# A nanobody against a DUF86 domain-containing protein

The target is a DUF86 domain-containing protein from Oceanospirillales.

Target sequence: MTDVELAIIDQFIVRFSKLQDAMGAKLFPNVLALTQEHGDLPTFIDKVNKLEKIGAIESASAWLRLREMRNQFAHDYPDDPEIQAGLLNKAYGMADDLLDCLSHIKVFSEPYRAM

Starting nanobody, numbered sequentially along the chain: EVQLVESGGGVVQPGGSLRLSCAASGSISGRNILAWYRQAPGKQRELVALIIPGDITYSADSVKGRFTISRVNAKDTVYLQMNSLRPEDTALYYCYMWRRRGGRQYKYWGQGTLVTVSS

Computed backbone of the complex, before any changes:
Amino acid sequence: MTDVELAIIDQFIVRFSKLQDAMGAKLFPNVLALTQEHGDLPTFIDKVNKLEKIGAIESASAWLRLREMRNQFAHDYPDDPEIQAGLLNKAYGMADDLLDCLSHIKVFSEPYRAM
Amino acid sequence: EVQLVESGGGVVQPGGSLRLSCAASGSISGRNILAWYRQAPGKQRELVALIIPGDITYSADSVKGRFTISRVNAKDTVYLQMNSLRPEDTALYYCYMWRRRGGRQYKYWGQGTLVTVSS
């Protein structure tokens, strides 16, 4: 694995972070408003727990774990090619998990938008 | 200077389980990267499992769902739980640690512990 692959991992994490931040800052409040569940939720964690309770996301803890994992990915990786490939494979799995969450919210939201 | 000593290898039947341990002579910190590699006779050494800061883990596809890496920093020990063992898992298993100190990278390897999966 190469300097190009390290750059790909770094760019992936930036894009992952932008998507996850947009979900938390824009999508989650909009879904809560759409379902009329947005009141009385003072913290972000309260909002994520509420989304789980109403079925908009499958697991608040899983989503928050993805955020924690993304924050732990650093630019300072070993130069071992197999470790770099393993980190890339892990990043791909994280992306799948985040996109699955987004797809779930899309399906959940359809009845509220169909009318 | 860090020395890594593996243990827990042995002979086990297919479908069996083993738990490998790797004791570090120096302290393991949350900033270290730890891994297990294996080398079967006549093959290249390959990464089996990896644990990075935040206890985020990765396992190679050939062992995914069967092998789990973990660590207990207070004991300066890394583990590999190996379940549903197959004959193709027969190999010498090496513990690996990477750390950065003073702007430099340091890599440490154990001597290996042999796992044989055979009737």

All structures and binding effects here are computed and would need confirming by experiment.

## The binder's CDR loops

Predicted binding for the p.Gly54Leu + p.Ile56Asn + p.Tyr58Asn + p.Tyr96Lys design is far weaker than for the starting nanobody, which remains the running best. In the binder's CDR2, Ile56 originally rests against target Met69, Gln72 and Lys90, and Tyr58 against target Gly86 and Asn89. Two asparagines may supply too little nonpolar surface, but the variant cannot be placed reliably, and any of the four substitutions could be responsible.

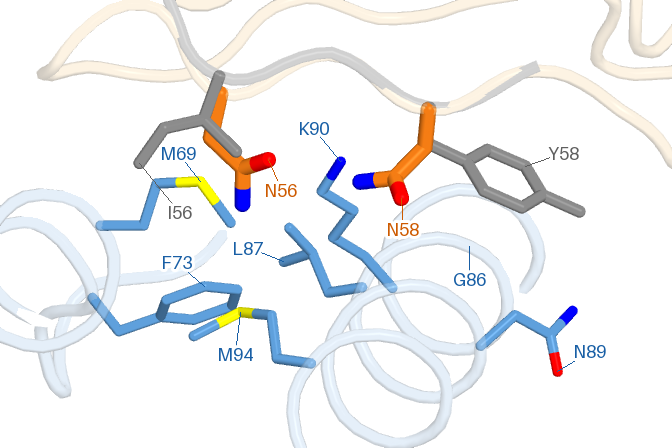
Binder p.Ile56Asn + p.Tyr58Asn overlaid on the earlier pose, with old side chains gray, new ones orange, and target residues including Met69, Asn89 and Lys90 blue. Dashes in these pictures mark polar contacts in a single prediction; the text follows the consensus of the predictions, so the two can differ.

The binder is changed by p.Ile33Met + p.Tyr96Arg, and a large impairment in binding is predicted. Ile33 in CDR1 normally touches target Pro78, while Tyr96 in CDR3 hydrogen-bonds to target Asp80 and leans on target Ile83. Arginine could in principle pair with the aspartate, yet no dependable complex emerges.

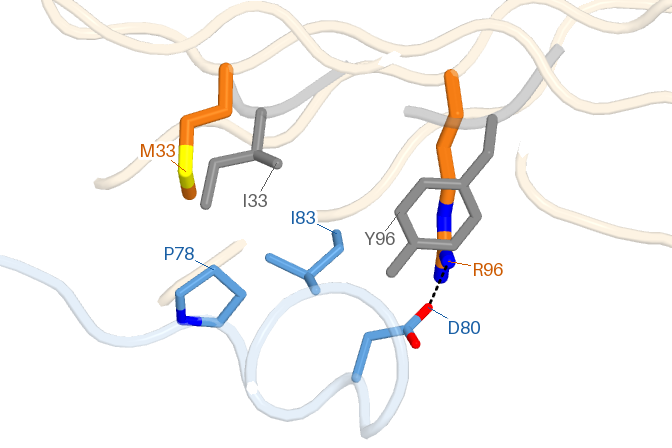
Binder p.Ile33Met + p.Tyr96Arg beside target Pro78, Asp80 and Ile83.

Carrying p.Gly54Leu + p.Trp98Arg, the binder is expected to bind much less readily. Its Gly54 only grazes target Gln72, whereas Trp98 in CDR3 lies across target Asp76, Tyr77 and Pro78. Losing that broad ring is a plausible cause, although the leucine is not tested alone and the new arrangement is uncertain.

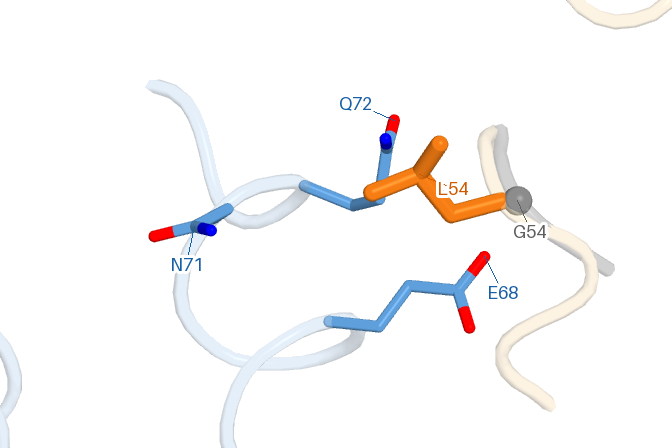
Binder p.Gly54Leu overlaid on the earlier pose, near target Glu68, Asn71 and Gln72.

Computed binding for p.Leu50Met + p.Tyr58Phe + p.Tyr96Phe + p.Gln105Leu falls far below the running best. The phenylalanines keep the rings but lack the hydroxyls for hydrogen bonding to target Asn89 and Asp80. Methionine may also disturb the fit of binder position 50 against target Ile83 and Leu87, while binder Gln105 has little contact to lose. Without a trustworthy pose, these remain possibilities.

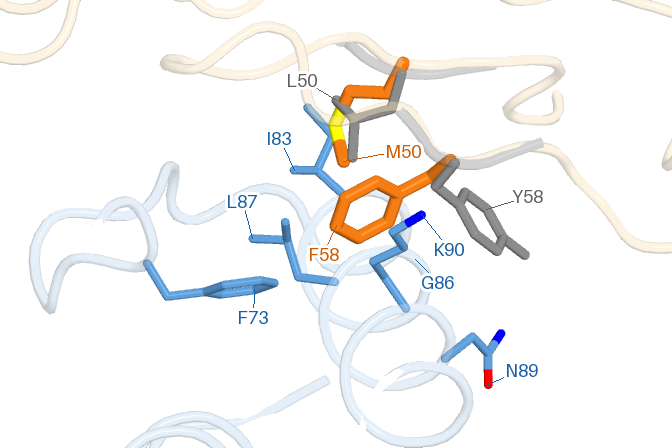
Binder p.Leu50Met + p.Tyr58Phe overlaid on the earlier pose, near target Ile83, Leu87 and Asn89.

## CDR2 and the target helices

With p.Leu50Phe + p.Pro53Ser + p.Gly54Arg + p.Tyr58Glu, the predicted result is enhanced binding, and this design becomes the running best. Binder Phe50 reaches target Gly86 as well as Ile83 and Leu87; glycine's lack of a side chain may leave room for a ring. Binder Ser53 hydrogen-bonds to target Gln72, while Arg54 finds no steady partner. Binder Glu58 lies against target Gly86 and Lys90, but hydrogen bonds to target Asn89 and Lys90 are lost. No single substitution can take the credit.

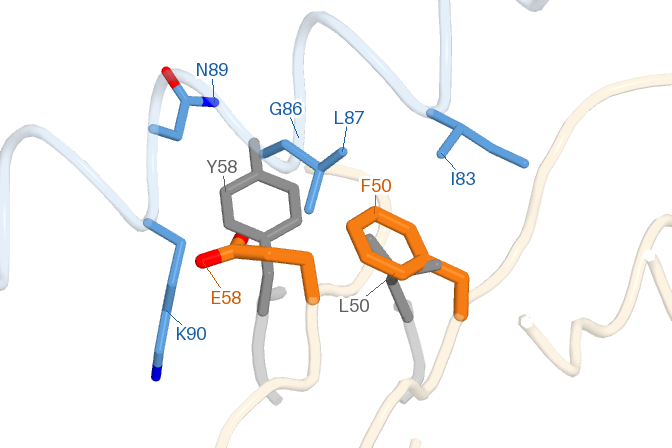
Binder p.Leu50Phe + p.Tyr58Glu beside target Ile83, Gly86, Leu87 and Lys90.

Given p.Phe50Trp + p.Ile52Leu + p.Ile56Glu + p.Tyr96Asn, the binder is predicted to engage the target far less readily. No reliable pose is found. Tryptophan may be too bulky at position 50, and glutamate puts a charge where binder Ile56 meets target Met69, Gln72 and Phe73, a largely nonpolar patch.

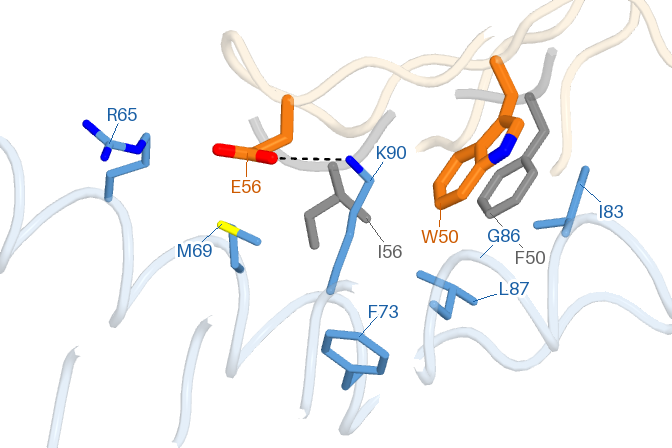
Binder p.Phe50Trp + p.Ile56Glu beside target Met69, Phe73, Ile83 and Leu87.

Modelled binding for p.Phe50Ser + p.Ile52Leu + p.Ile56Val + p.Arg100Asn is much weaker than for the running best. The binder's side chains shrink at packing positions 50 and 56, and CDR3 gives up the charge behind its Arg100 salt bridge to target Asp76. Either loss could matter, but the new contacts cannot be assigned.

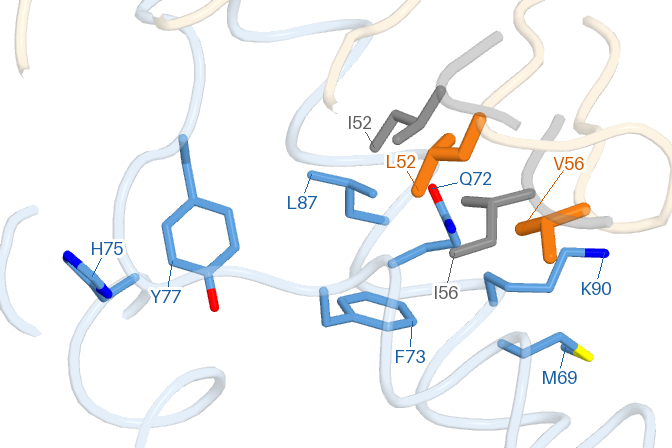
Binder p.Ile52Leu + p.Ile56Val beside target Met69, Gln72, Phe73 and Leu87.

The pair p.Phe50Leu + p.Glu58Phe impairs predicted binding. Binder Leu50 touches only target Ile83, giving up Gly86 and Leu87, while binder Phe58 sits on target Gly86 and Asn89. This fits the idea that phenylalanine at 50 covers the helix usefully, though position 58 may contribute.

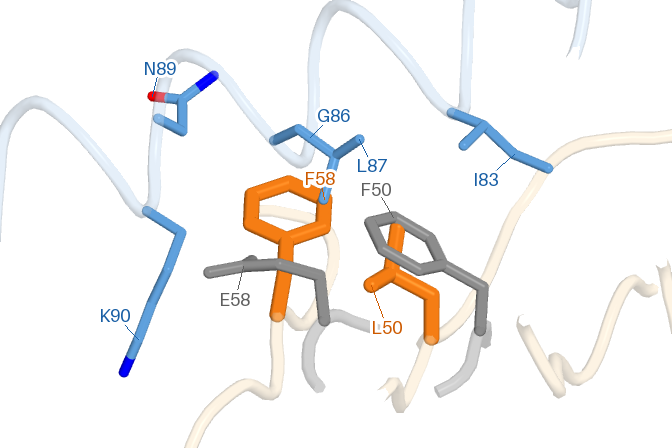
Binder p.Phe50Leu + p.Glu58Phe beside target Ile83, Gly86, Leu87 and Asn89.

With p.Ile52Tyr alone, the binder is expected to bind far more readily, and the substitution is carried forward. The isoleucine only brushes target Gln72 and Leu87. Tyrosine settles against target Phe73, Tyr77 and Leu87 and hydrogen-bonds to the backbone of target Ala74, apparently filling an underused hydrophobic space. Nearby, binder Arg54 and Asp55 gain backbone hydrogen bonds with target Gln72, although Arg54 also approaches the like-charged target Arg65.

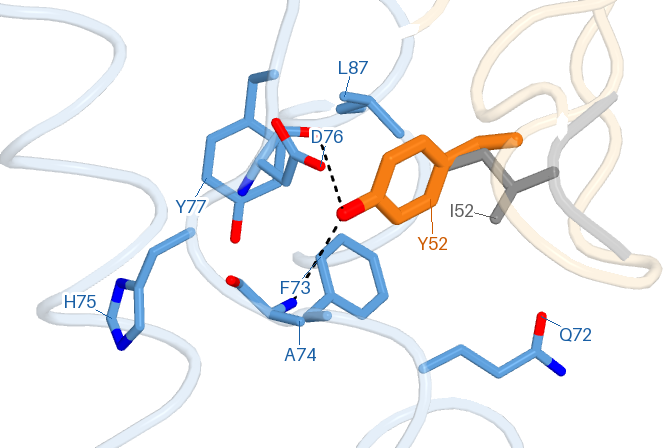
Binder p.Ile52Tyr among target Phe73, Ala74, Tyr77 and Leu87.

Predicted binding for p.Ile33Leu + p.Phe50Met + p.Tyr52Phe + p.Arg54Tyr is far below the new running best. The design removes the binder's Phe50 ring, its Tyr52 hydroxyl and the salt bridge that its Arg54 now makes with target Glu68. It has no convincing pose, and these simultaneous changes cannot tell us whether the hydroxyl itself matters.

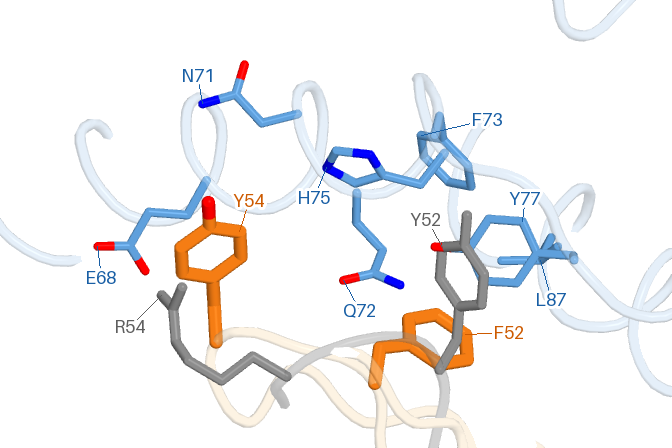
Binder p.Tyr52Phe + p.Arg54Tyr beside target Glu68, Gln72, Phe73 and Tyr77.

## Contacts across CDR1, CDR2 and CDR3

The binder receives p.Ile33Asp + p.Phe50Gly + p.Asp55Ser + p.Arg100Ser, and computed binding is severely impaired. These substitutions strip nonpolar side chains from target Pro78, Ile83 and Leu87, and remove the salt-bridge partners of target Arg65 and Asp76. Losing packing and charge pairing together may explain why no dependable complex is found.

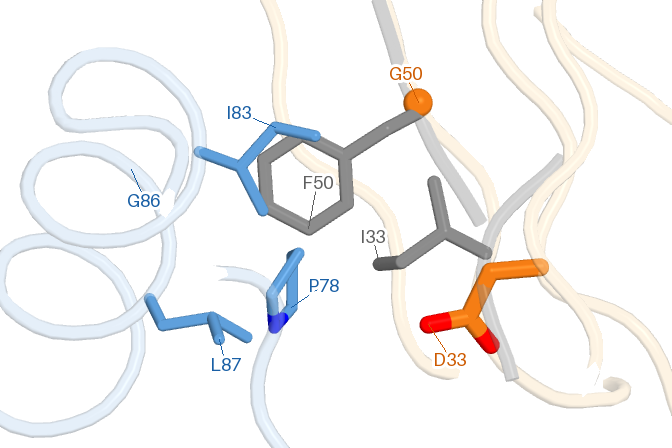
Binder p.Ile33Asp + p.Phe50Gly overlaid on the earlier pose, near target Pro78, Ile83, Gly86 and Leu87.

Bearing p.Glu58Tyr, the binder is predicted to bind about as before, so the running best stands. Both side chains rest on target Gly86, suggesting that this spot accepts either an acid or a ring. Binder Tyr52 loses its hydrogen bond to target Ala74 with no evident net cost.

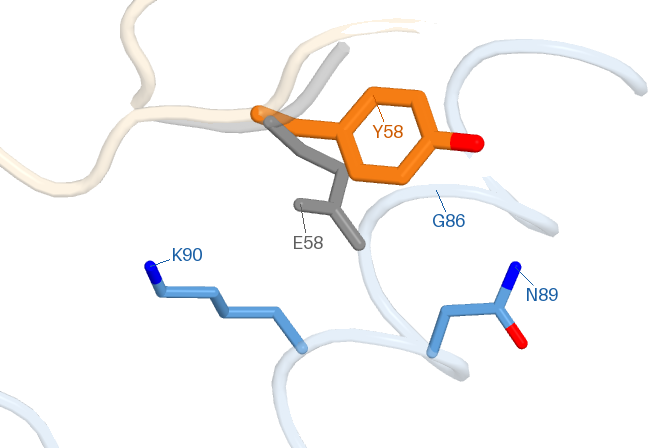
Binder p.Glu58Tyr beside target Gly86, Asn89 and Lys90.

Modelled binding for p.Ile33His + p.Arg100Met is weaker than for the running best. Beforehand, binder Ile33 touches target Pro78 and Ile83, and binder Arg100 holds target Asp76 and the Tyr77 backbone. Afterwards the nanobody sits differently, with its His33 on target Val107 and its Met100 on target Ser103 and Val107. One or both original residues probably help set the pose.

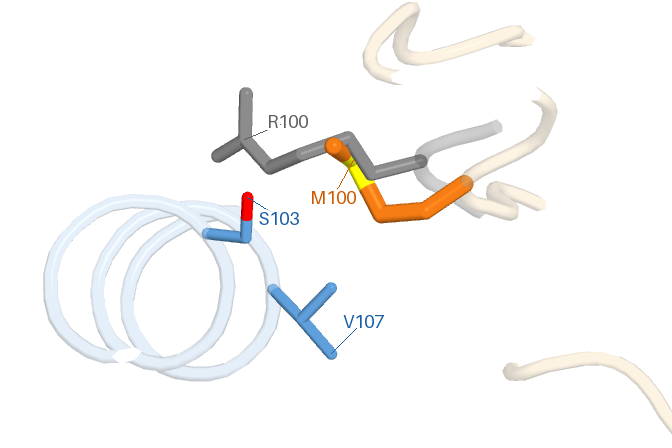
Binder p.Arg100Met near target Ser103 and Val107, with the old binder overlaid on the new pose.

Combining p.Arg31Phe + p.Glu58Tyr enhances predicted binding, and both substitutions enter the running best. Binder Tyr58 again rests on target Gly86. Since that substitution alone is neutral, the gain points to Phe31 in CDR1, at least alongside Tyr58. Yet neither arginine nor phenylalanine at 31 steadily touches the target, so direct contacts do not explain it. Elsewhere, binder Gln105 gains a hydrogen bond to the backbone of target Asp79, and binder Arg54 is no longer close to target Arg65.

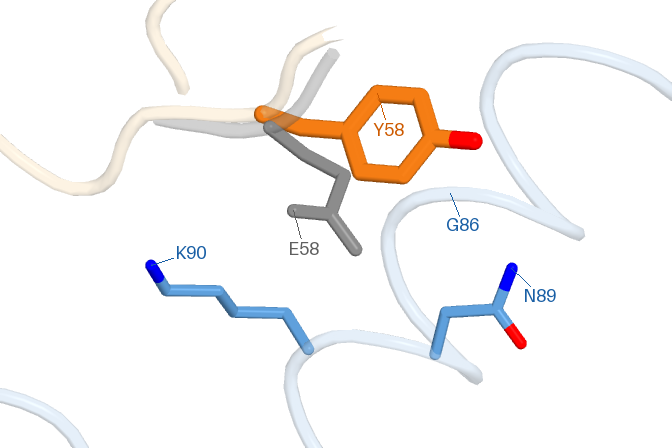
The p.Glu58Tyr substitution with target Gly86, Asn89 and Lys90.

With p.Tyr52Asn, the binder is expected to bind far less readily. Asparagine hydrogen-bonds to the backbone of target Gln72 but abandons the packing against target Phe73, Tyr77 and Leu87. Binder Ser53 also loses its hold on target Gln72, and binder Asn32 loses a hydrogen bond to target Asp76. A small polar group seems a poor replacement for the ring.

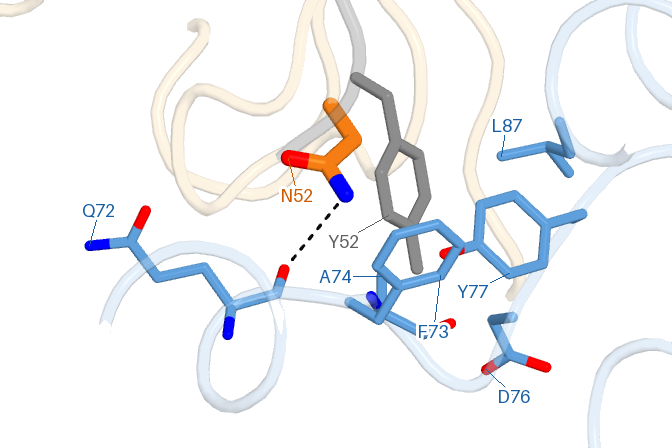
Binder p.Tyr52Asn among target Gln72, Phe73, Tyr77 and Leu87.

Computed binding for p.Tyr52His + p.Arg54Asp lies far below the running best. Histidine offers a smaller, more polar ring to target Phe73, Tyr77 and Leu87, and aspartate could turn the salt bridge with target Glu68 into repulsion. Both explanations are inferences, as the variant's placement is uncertain.

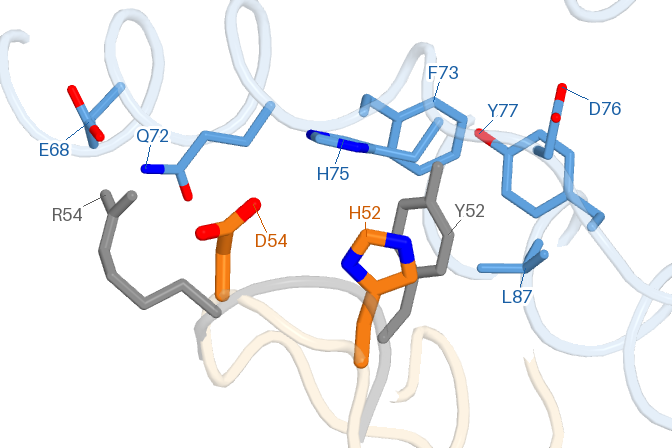
Binder p.Tyr52His + p.Arg54Asp beside target Glu68, Phe73, Tyr77 and Leu87.

The binder is changed by p.Asn32Thr, with essentially no net effect on predicted binding, and the substitution is not kept. Asn32 in CDR1 hydrogen-bonds to both the side chain and the backbone of target Asp76. Threonine keeps only the side-chain bond, which appears sufficient.

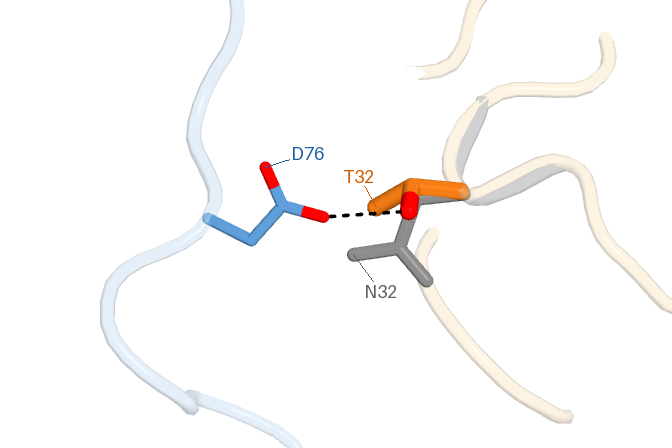
Binder p.Asn32Thr beside target Asp76.

## The whole interface

The best design overall is p.Arg31Phe + p.Leu50Phe + p.Ile52Tyr + p.Pro53Ser + p.Gly54Arg, with position 58 back at its original tyrosine. It is predicted to bind far better than the starting nanobody, and its interface is modelled with confidence.

Final sequence: EVQLVESGGGVVQPGGSLRLSCAASGSISGFNILAWYRQAPGKQRELVAFIYSRDITYSADSVKGRFTISRVNAKDTVYLQMNSLRPEDTALYYCYMWRRRGGRQYKYWGQGTLVTVSS

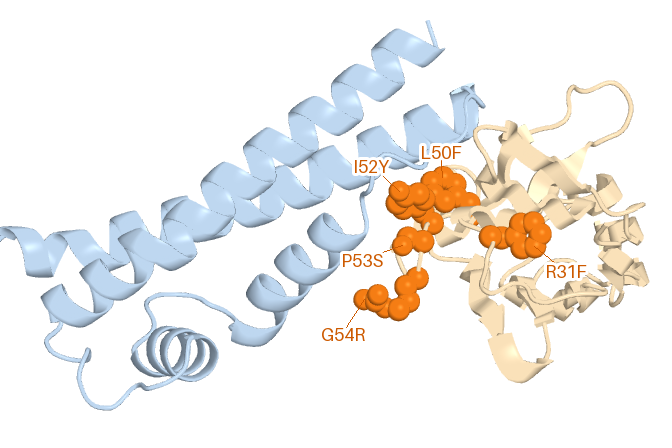
The final complex, with the target pale blue, the binder pale orange and side chains that differ from the start as orange spheres.

The predictions favor a hydrophobic center in CDR2. The clearest preference is tyrosine at binder position 52, against target Phe73, Tyr77 and Leu87. On less direct evidence, they favor phenylalanine at 50 over target Ile83, Gly86 and Leu87, and isoleucine at 56 against target Met69 and Phe73. Binder Ile33 and Trp98 extend the packing to target Pro78.

Around this center, the favored design matches polar partners: binder Ser53 with target Gln72, binder Arg54 with target Glu68, and binder Asp55 with target Arg65. In the target's acidic loop, Asp76 receives binder Arg100 and Asn32, Asp79 receives binder Gln105 and Lys107, and Asp80 receives the binder's framework Tyr37. Binder position 32 tolerates asparagine or threonine, and 58 glutamate or tyrosine, while Phe31 is favored for no visible reason.

The predictions argue against isoleucine or a small polar residue at 52. They also disfavor designs that shrink or add charge to the packing positions, or that replace binder Tyr96, Trp98 or Arg100, although those warnings all come from combined substitutions.